# Fitting a nanobody to a Shewanella STAS domain protein

This site mixes oily side chains with acids, amides and exposed backbone, so a binder must cover the former while replacing the water it strips from the rest. The target is a STAS domain-containing protein from Shewanella, possibly just one domain of it.

Target: MLEFVTQGDRCKLVGELSQQAVVQHWPKVDGLIGNQVNNLDLSGLIYSDTAGIALLIHLCGLATQAGRTLTLHSAPAQLQKLIGLYDLQDFFVEEAQ

Starting nanobody: QVQLVESGGGLVQAGGSLRLSCAASGSTSNIKLMGWYRQAPGKQRELVATITRRGMTGYADSVKGRFTISRDNAKNTVYLQMNSLKPEDTAVYYCRHQAATSYYRTDYWGQGTQVTVSS

Predicted starting complex, target first:
């Protein structure tokens, strides 16, 4: 189960970024991330598969199509390894130095 | 600070082509999204095309198949190739870049370049 918890301009993803999450959210995917949200916090993700990563890529692409930058924060190590960070590299934000 | 300088606008007959350029200078390392907007007389400014540093693109439906956005990272330059131009494409075209970090988001805009397509 995957939940989107919005607080201001940040949305925290909690649970499993999986094929089930895609099925759960796809009917309303175009509005899944509100237009006020610029930051996705990935620290609450406990699992991910390739279908779930594709959902994340799709969300970033929708923002790009709309002229918005949707940035990804705090991805767990296993998520970073699973997605071949190439496709999402544009959207990651490093901690300030 | 980032400065954007557009070039390549002008007058062209319907069916023709133009290539717009947007050269960026200054502190460009945090630029995440680059693109073009346009504004025709009496209309709101609208998004035309977007591109990320690694080449993910987006296009307005009205220009898909006719316009191509591209970039040259070595020159910090973004291009808009406009083919099969129509009178409806007449507008001032603005280059826009968005910087984003954990702490801020900032839009940078060029001054605009006029594109006029005669019938």
């Amino acid at each position: 189960m995957l939940e989107f918890v919005t607080q201001g301009d940040r949305c925290k993803l909690v649970g499993e970024l999986s094929q089930q999450a895609v099925v759960q959210h796809w009917p309303k995917v175009d509005g899944l991330i509100g237009n006020q949200v610029n930051n996705l916090d990935l620290s609450g993700l406990i699992y991910s598969d390739t279908a779930g990563i594709a959902l994340l890529i799709h969300l970033c692409g929708l923002a790009t199509q709309a002229g918005r930058t949707l940035t990804l924060h705090s991805a767990p190590a296993q998520l970073q390894k699973l997605i071949g960070l190439y496709d999402l590299q544009d959207f990651f934000v490093e901690e300030a130095q | 600070q980032v400065q954007l300088v557009e070039s390549g606008g002008g007058l062209v007959q319907a069916g023709g082509s133009l290539r717009l350029s947007c050269a960026a200078s200054g502190s460009t390392s945090n630029i995440k999204l680059m693109g073009w907007y346009r504004q025709a007389p009496g209309k709101q400014r609208e998004l035309v095309a977007t591109i990320t540093r690694r080449g993910m693109t987006g296009y307005a439906d009205s220009v898909k198949g006719r316009f191509t956005i591209s970039r040259d990272n070595a020159k910090n330059t973004v291009y808009l190739q406009m083919n099969s131009l129509k009178p409806e494409d007449t507008a001032v075209y603005y280059c826009r870049h968005q910087a984003a970090t954990s702490y801020y988001r900032t839009d940078y805009w060029g001054q605009g370049t006029q594109v006029t397509v005669s019938s």

All structures and binding effects here are computed and would need confirming by experiment. Numbering is sequential, with no antibody scheme. Each variant edits the incumbent, the best design so far. Edited residues are the binder's, and their contact partners are the target's.

## Variant 1

Problem: Do leucine 33 to methionine, threonine 52 to proline, arginine 53 to lysine and arginine 105 to proline improve binding? Leu33 rests on Gly67 and Arg68. Thr52 hydrogen-bonds to Asp90, which Arg53 grazes. Arg105 hydrogen-bonds to Asn38, Asn39, Thr69 and Thr71.

Solution: No, predicted binding is far worse, with no reliable pose. Proline cannot donate hydrogen bonds, a plausible cause.

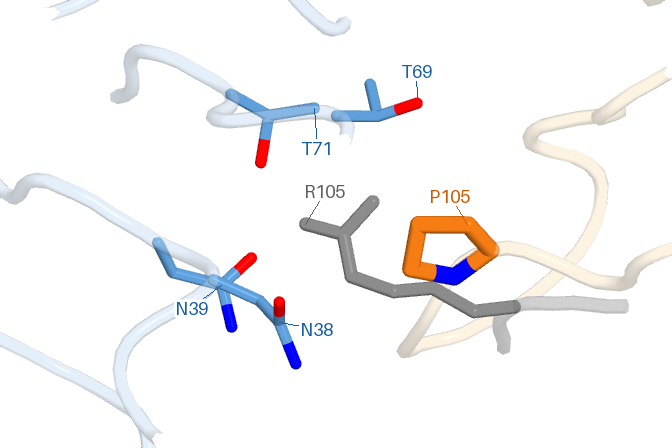
Arginine 105 to proline, overlaid on the earlier pose near Asn38 and Thr71, with old side chains gray, new orange and target blue. Dashes in these pictures mark polar contacts in a single prediction; some don't hold up in repeat predictions, and the text doesn't count them.

## Variant 2

Problem: Predict the consequence of threonine 50 to isoleucine, threonine 52 to isoleucine, glutamine 98 to glutamate and arginine 105 to tyrosine. Thr50 hydrogen-bonds to Thr64's backbone, and Gln98 to Thr69.

Solution: Much weaker predicted engagement, without a trustworthy pose. Altering so many hydrogen-bond donors together may be responsible.

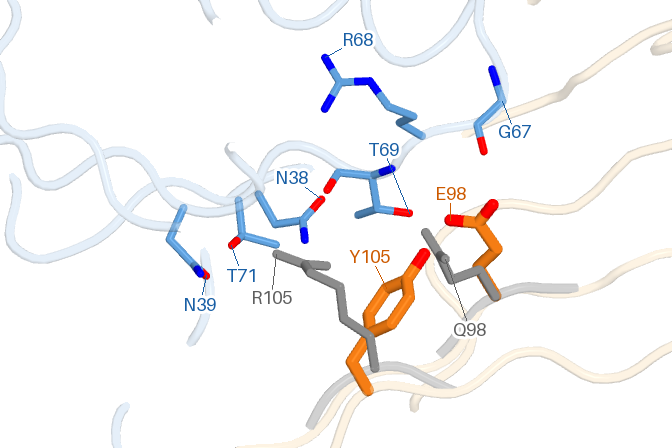
Arginine 105 to tyrosine and glutamine 98 to glutamate, overlaid on the earlier pose near Asn38 and Thr69.

## Variant 3

Problem: Leucine 33 to glutamine, threonine 50 to tyrosine, arginine 53 to histidine and threonine 101 to isoleucine: gain, loss or wash? Thr101 only brushes Val93.

Solution: A large predicted loss, and placement is uncertain. Tyrosine may be too bulky beside target Thr64.

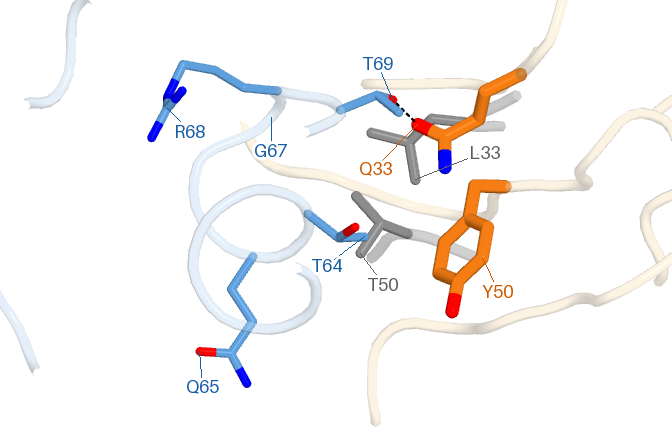
Leucine 33 to glutamine and threonine 50 to tyrosine, near Thr64 and Arg68.

## Variant 4

Problem: Do arginine 105 to threonine and threonine 106 to glutamate leave binding unchanged? Arg105 has its hydrogen-bond network, while Thr106 has no regular partner.

Solution: No, modelled binding falls sharply. Neither replacement holds the target, and binder Lys32 loses its bond to target Phe92's backbone. Threonine is probably too short to replace arginine.

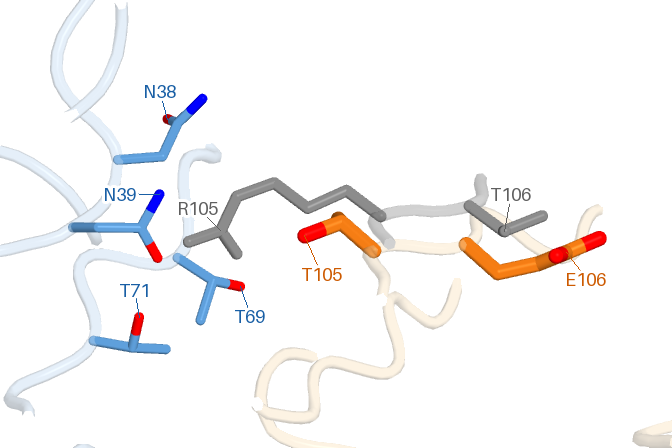
Arginine 105 to threonine and threonine 106 to glutamate, near Asn39 and Thr71.

## Variant 5

Problem: How would threonine 52 to tryptophan, tyrosine 59 to tryptophan, serine 102 to glutamine and arginine 105 to glutamine change the interaction? Tyr59's backbone bonds to Gln65, and Ser102 skims His73, Val93 and Glu94.

Solution: It is predicted to weaken greatly, leaving no dependable pose. Added bulk or the missing arginine could be responsible.

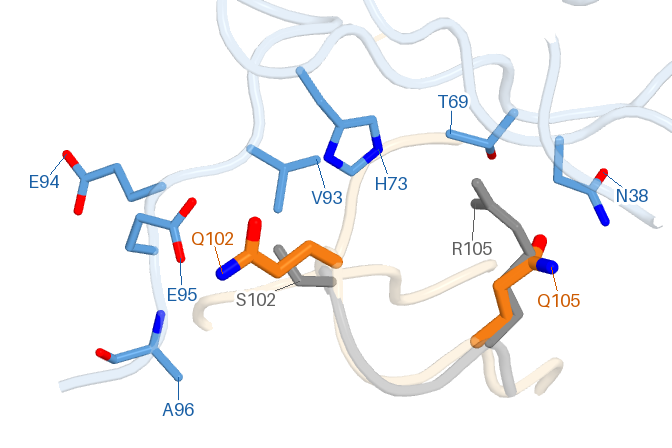
Arginine 105 and serine 102 to glutamine, overlaid on the earlier pose near Asn38 and His73.

## Variant 6

Problem: Do serine 29 to arginine, threonine 50 to proline, threonine 52 to histidine and tyrosine 103 to serine give better affinity? Ser29 is unengaged, the threonines bond to Thr64 and Asp90, and Tyr103 leans on Ala96.

Solution: Yes, predicted affinity is better, making this the incumbent. Pro50 nestles against Thr64 and Gln65, and His52 against Thr64 and Phe91. Arg29 forms a salt bridge with Glu94, as does the unedited binder Arg53 with Asp90, while Ser103 sits free. Ring packing and charge pairing may both contribute.

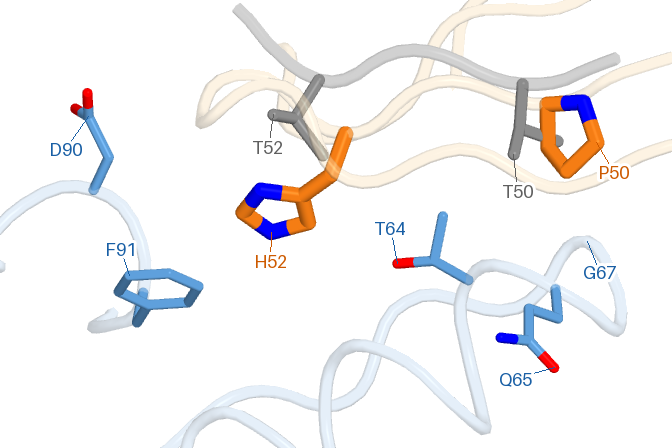
Threonine 52 to histidine and threonine 50 to proline, near Thr64 and Phe91.

## Variant 7

Problem: Do glutamine 98 to tyrosine and serine 102 to threonine improve binding? Gln98 hydrogen-bonds to Thr69, and Ser102 grazes His73 and Val93.

Solution: No, computed binding is far worse. Thr102 meets Val93 and Glu95, but Tyr98 merely leans on Thr69, and binder Arg105 also loses its bond there. Leaving those polar groups unpaired probably hurts.

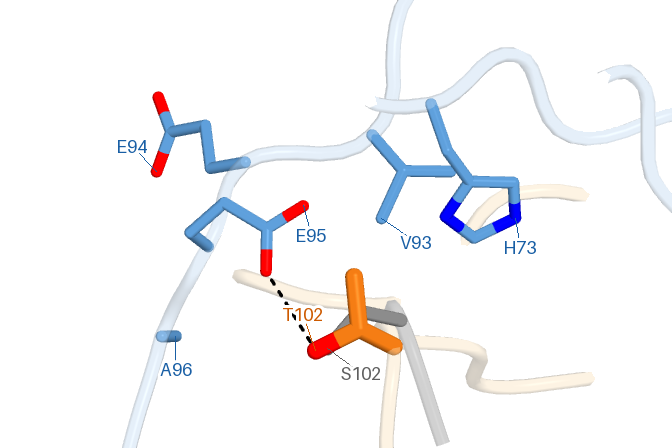
Serine 102 to threonine, near Val93 and Glu95.

## Variant 8

Problem: Predict the consequence of arginine 29 to asparagine, proline 50 to alanine, methionine 56 to threonine and serine 102 to asparagine. Arg29 pairs with Glu94, Pro50 adjoins Thr64 and Gln65, and Met56 covers Cys60, Gly61 and Phe91.

Solution: Much weaker expected engagement. Asn102 reaches His73, but the salt bridge disappears, and Ala50 and Thr56 scarcely reach the target. Shorter side chains likely leave its helix poorly covered.

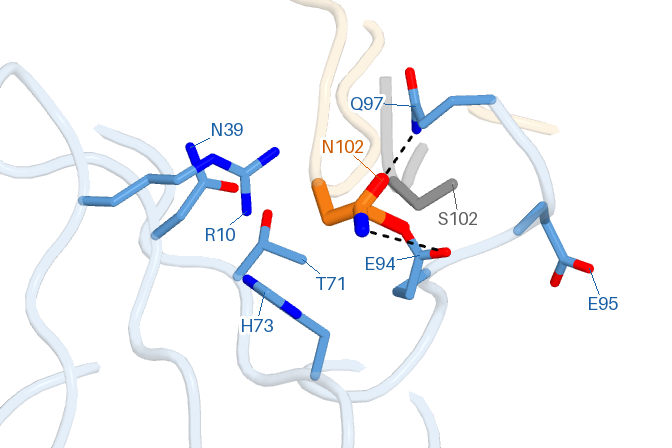
Serine 102 to asparagine, near His73 and Glu95.

## Variant 9

Problem: Leucine 33 to glutamine, threonine 57 to proline, glutamine 98 to histidine and arginine 105 to serine: gain, loss or wash? Leu33 lies against Gly67 and Arg68, and Thr57 brushes Thr64 and Gln65.

Solution: A predicted loss. Gln33 bonds to Arg68's backbone and Thr69, and Pro57's backbone to Gln65. These apparently cannot repay the hydrogen bonds lost as His98 merely rests on Thr69 and Ser105 disengages.

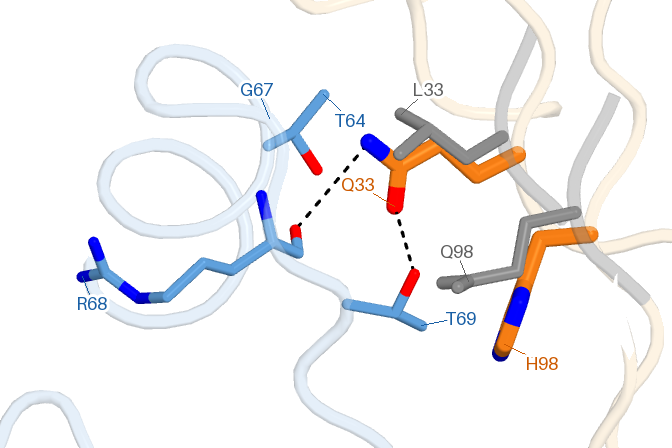
Leucine 33 to glutamine and glutamine 98 to histidine, near Arg68 and Thr69.

## Variant 10

Problem: Do isoleucine 51 to tyrosine, methionine 56 to leucine, serine 102 to glutamine and arginine 105 to threonine leave binding unchanged? Ile51 grazes Thr64, and Met56 covers the Phe91 patch.

Solution: No, predicted binding goes down. Leu56 still covers Cys60 and Phe91, and Gln102 meets His73, Val93 and Glu95. Tyr51 and Thr105 hold nothing, so the missing arginine is again a suspect.

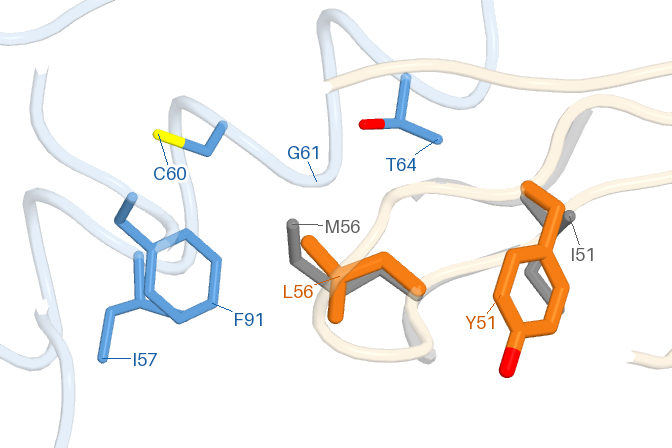
Methionine 56 to leucine and isoleucine 51 to tyrosine, near Cys60 and Phe91.

## Variant 11

Problem: How would arginine 53 to valine and serine 102 to valine change the interaction? Arg53 forms a salt bridge with Asp90, and Ser102 skims His73 and Val93.

Solution: It is predicted to strengthen, and both edits carry forward. Val102 settles against Val93, while Val53 only brushes Asp90. Nonpolar contact may outweigh the lost salt bridge, though neither edit is tested alone.

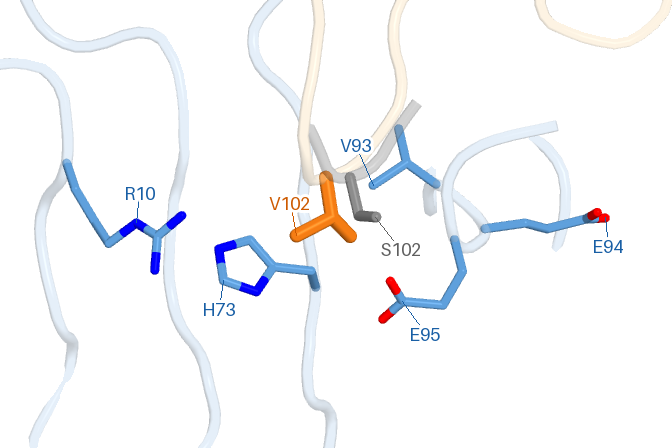
Serine 102 to valine, near His73 and Val93.

## Variant 12

Problem: Do histidine 52 to methionine and arginine 54 to tryptophan give better affinity? His52 touches Thr64 and Phe91. Arg54 lies along Asp90 and Phe91 and hydrogen-bonds to Asp87's backbone.

Solution: No, predicted affinity is far poorer. Met52 loses Phe91, and Trp54 keeps the packing without the hydrogen bond. Either loss could matter.

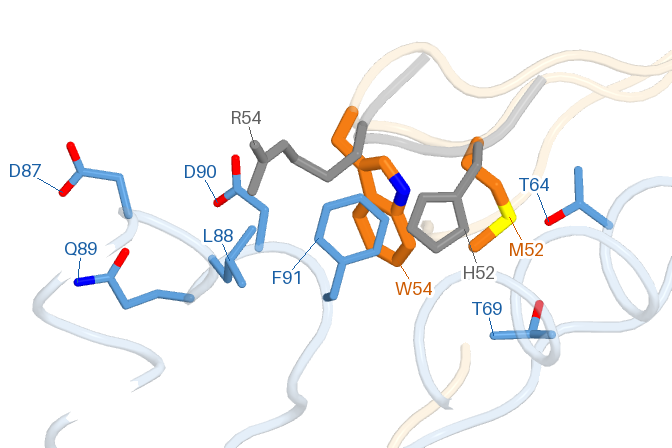
Arginine 54 to tryptophan and histidine 52 to methionine, near Asp87 and Phe91.

## Variant 13

Problem: Do arginine 54 to tyrosine and glycine 58 to arginine improve binding? Arg54 bonds to Asp87's backbone, and Gly58 just reaches Gln65.

Solution: No, modelled binding is far worse, with no convincing pose. This acidic stretch may prefer a cation, or position 58 may lack room.

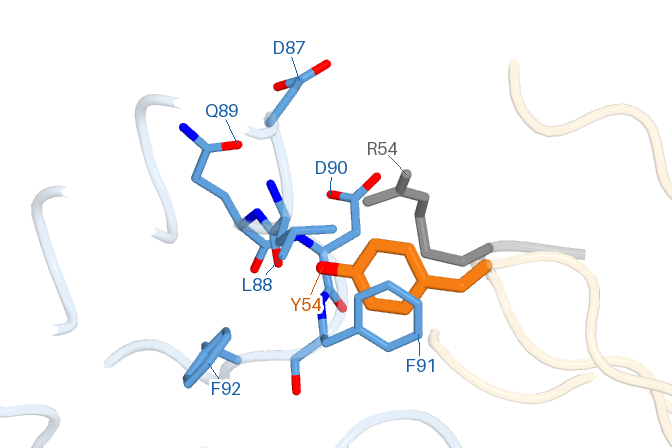
Arginine 54 to tyrosine, overlaid on the earlier pose near Asp87 and Asp90.

## Variant 14

Problem: Predict the consequence of leucine 33 to isoleucine, histidine 52 to arginine, arginine 96 to tyrosine and threonine 101 to isoleucine. Leu33 and His52 both touch Thr64, Arg96 bonds to Gly67's backbone, and Thr101 grazes Asn39 and Val93.

Solution: Much weaker predicted engagement, with placement unresolved. Losing the histidine ring or the backbone bond might explain it.

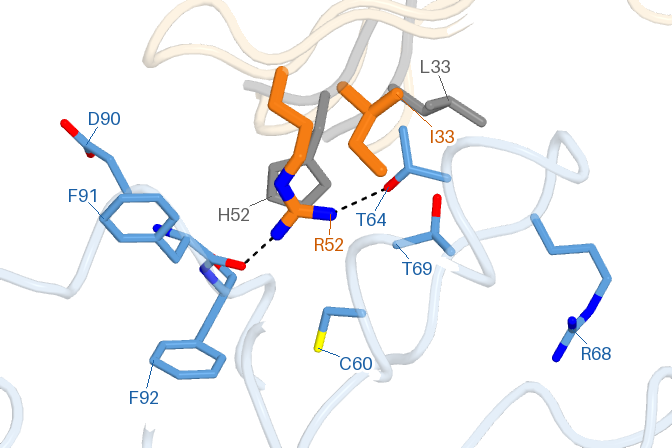
Histidine 52 to arginine and leucine 33 to isoleucine, near Thr64 and Phe91.

## Variant 15

Problem: Glycine 55 to aspartate and tyrosine 104 to methionine: gain, loss or wash? Neither original residue has a lasting target contact.

Solution: A predicted gain, and the variant becomes the incumbent. Neither replacement engages the target, so contacts do not explain it.

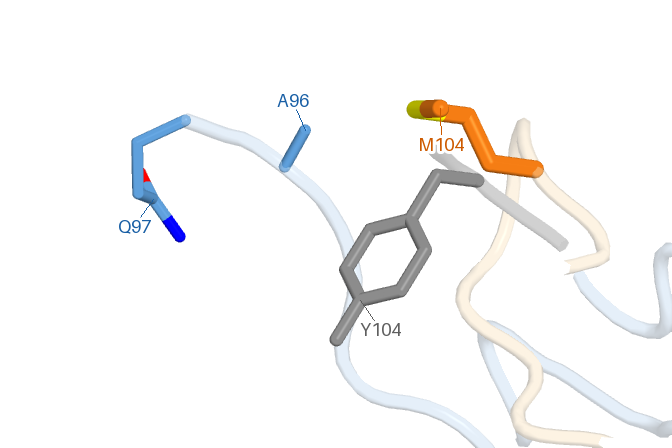
Tyrosine 104 to methionine, with target Ala96 and Gln97.

## Variant 16

Problem: Do lysine 32 to tyrosine and arginine 105 to asparagine leave binding unchanged? Lys32 bonds to the backbones of Asp90 and Phe92, and Arg105 to Asn38, Thr69 and Thr71.

Solution: No, computed binding drops steeply. Tyr32 merely rests on Val93, and Asn105 disengages. These polar groups seem to favor long, charged donors.

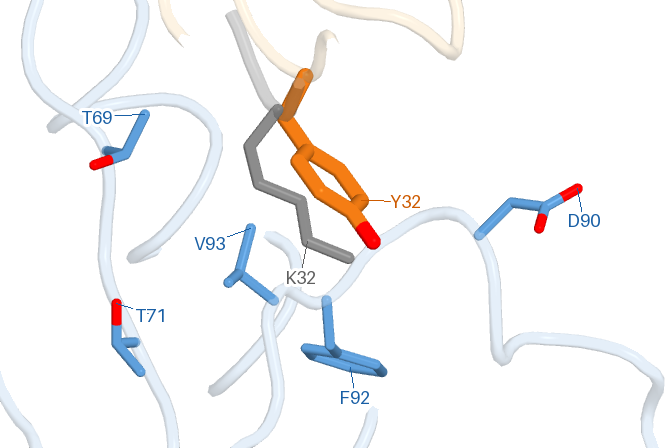
Lysine 32 to tyrosine, near Asp90, Phe92 and Val93.

## Variant 17

Problem: How would proline 50 to arginine and valine 53 to serine change the interaction? Pro50 fits against Thr64 and Gln65, and Val53 now against Asp90.

Solution: It is predicted to weaken greatly, with no reliable pose. Arginine probably crowds the target helix.

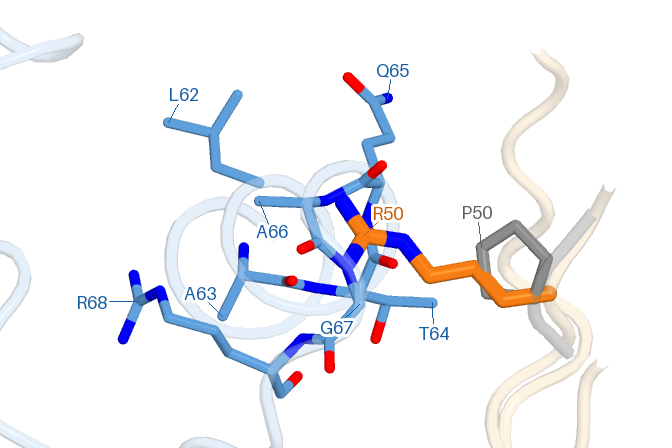
Proline 50 to arginine, overlaid on the earlier pose near Thr64 and Gln65.

## What the target wants

The best design is variant 15, which also carries the edits of variants 6 and 11. Its predicted binding is far better than the start's, and its interface is confidently modelled.

Final nanobody: QVQLVESGGGLVQAGGSLRLSCAASGSTRNIKLMGWYRQAPGKQRELVAPIHVRDMTGYADSVKGRFTISRDNAKNTVYLQMNSLKPEDTAVYYCRHQAATVSMRTDYWGQGTQVTVSS

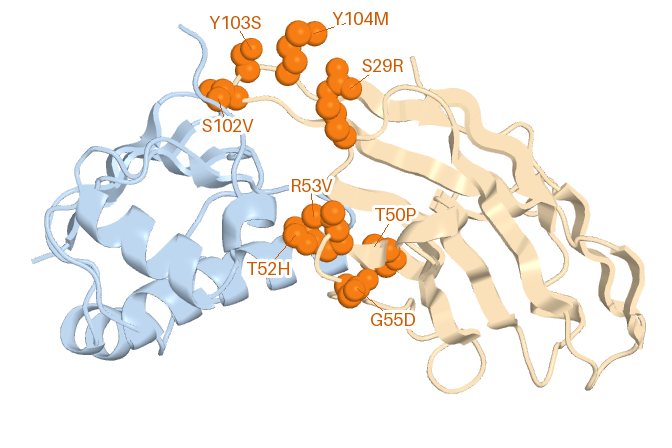
The final complex, with target pale blue, binder pale orange and side chains changed from the start as orange spheres.

The predictions favor close packing at the target's helix and Phe91: compact Pro50, the His52 ring and the long, nonpolar Met56. Binder Leu33 covers target Thr64, Gly67 and Arg68, and the small, nonpolar Val102 sits against target His73 and Val93.

They also favor long hydrogen-bond donors facing the target's loops: Lys32 for the Asp90 and Phe92 backbones, Arg54 for Asp87's, Arg96 for Gly67's, Gln98 for Thr69, and Arg105 for Asn38, Thr69 and Thr71.

They disfavor bulk at binder position 50, aromatic replacements for those donors, and removing Arg105, which accompanies a loss every time. Because edits always come in groups, each preference remains an inference.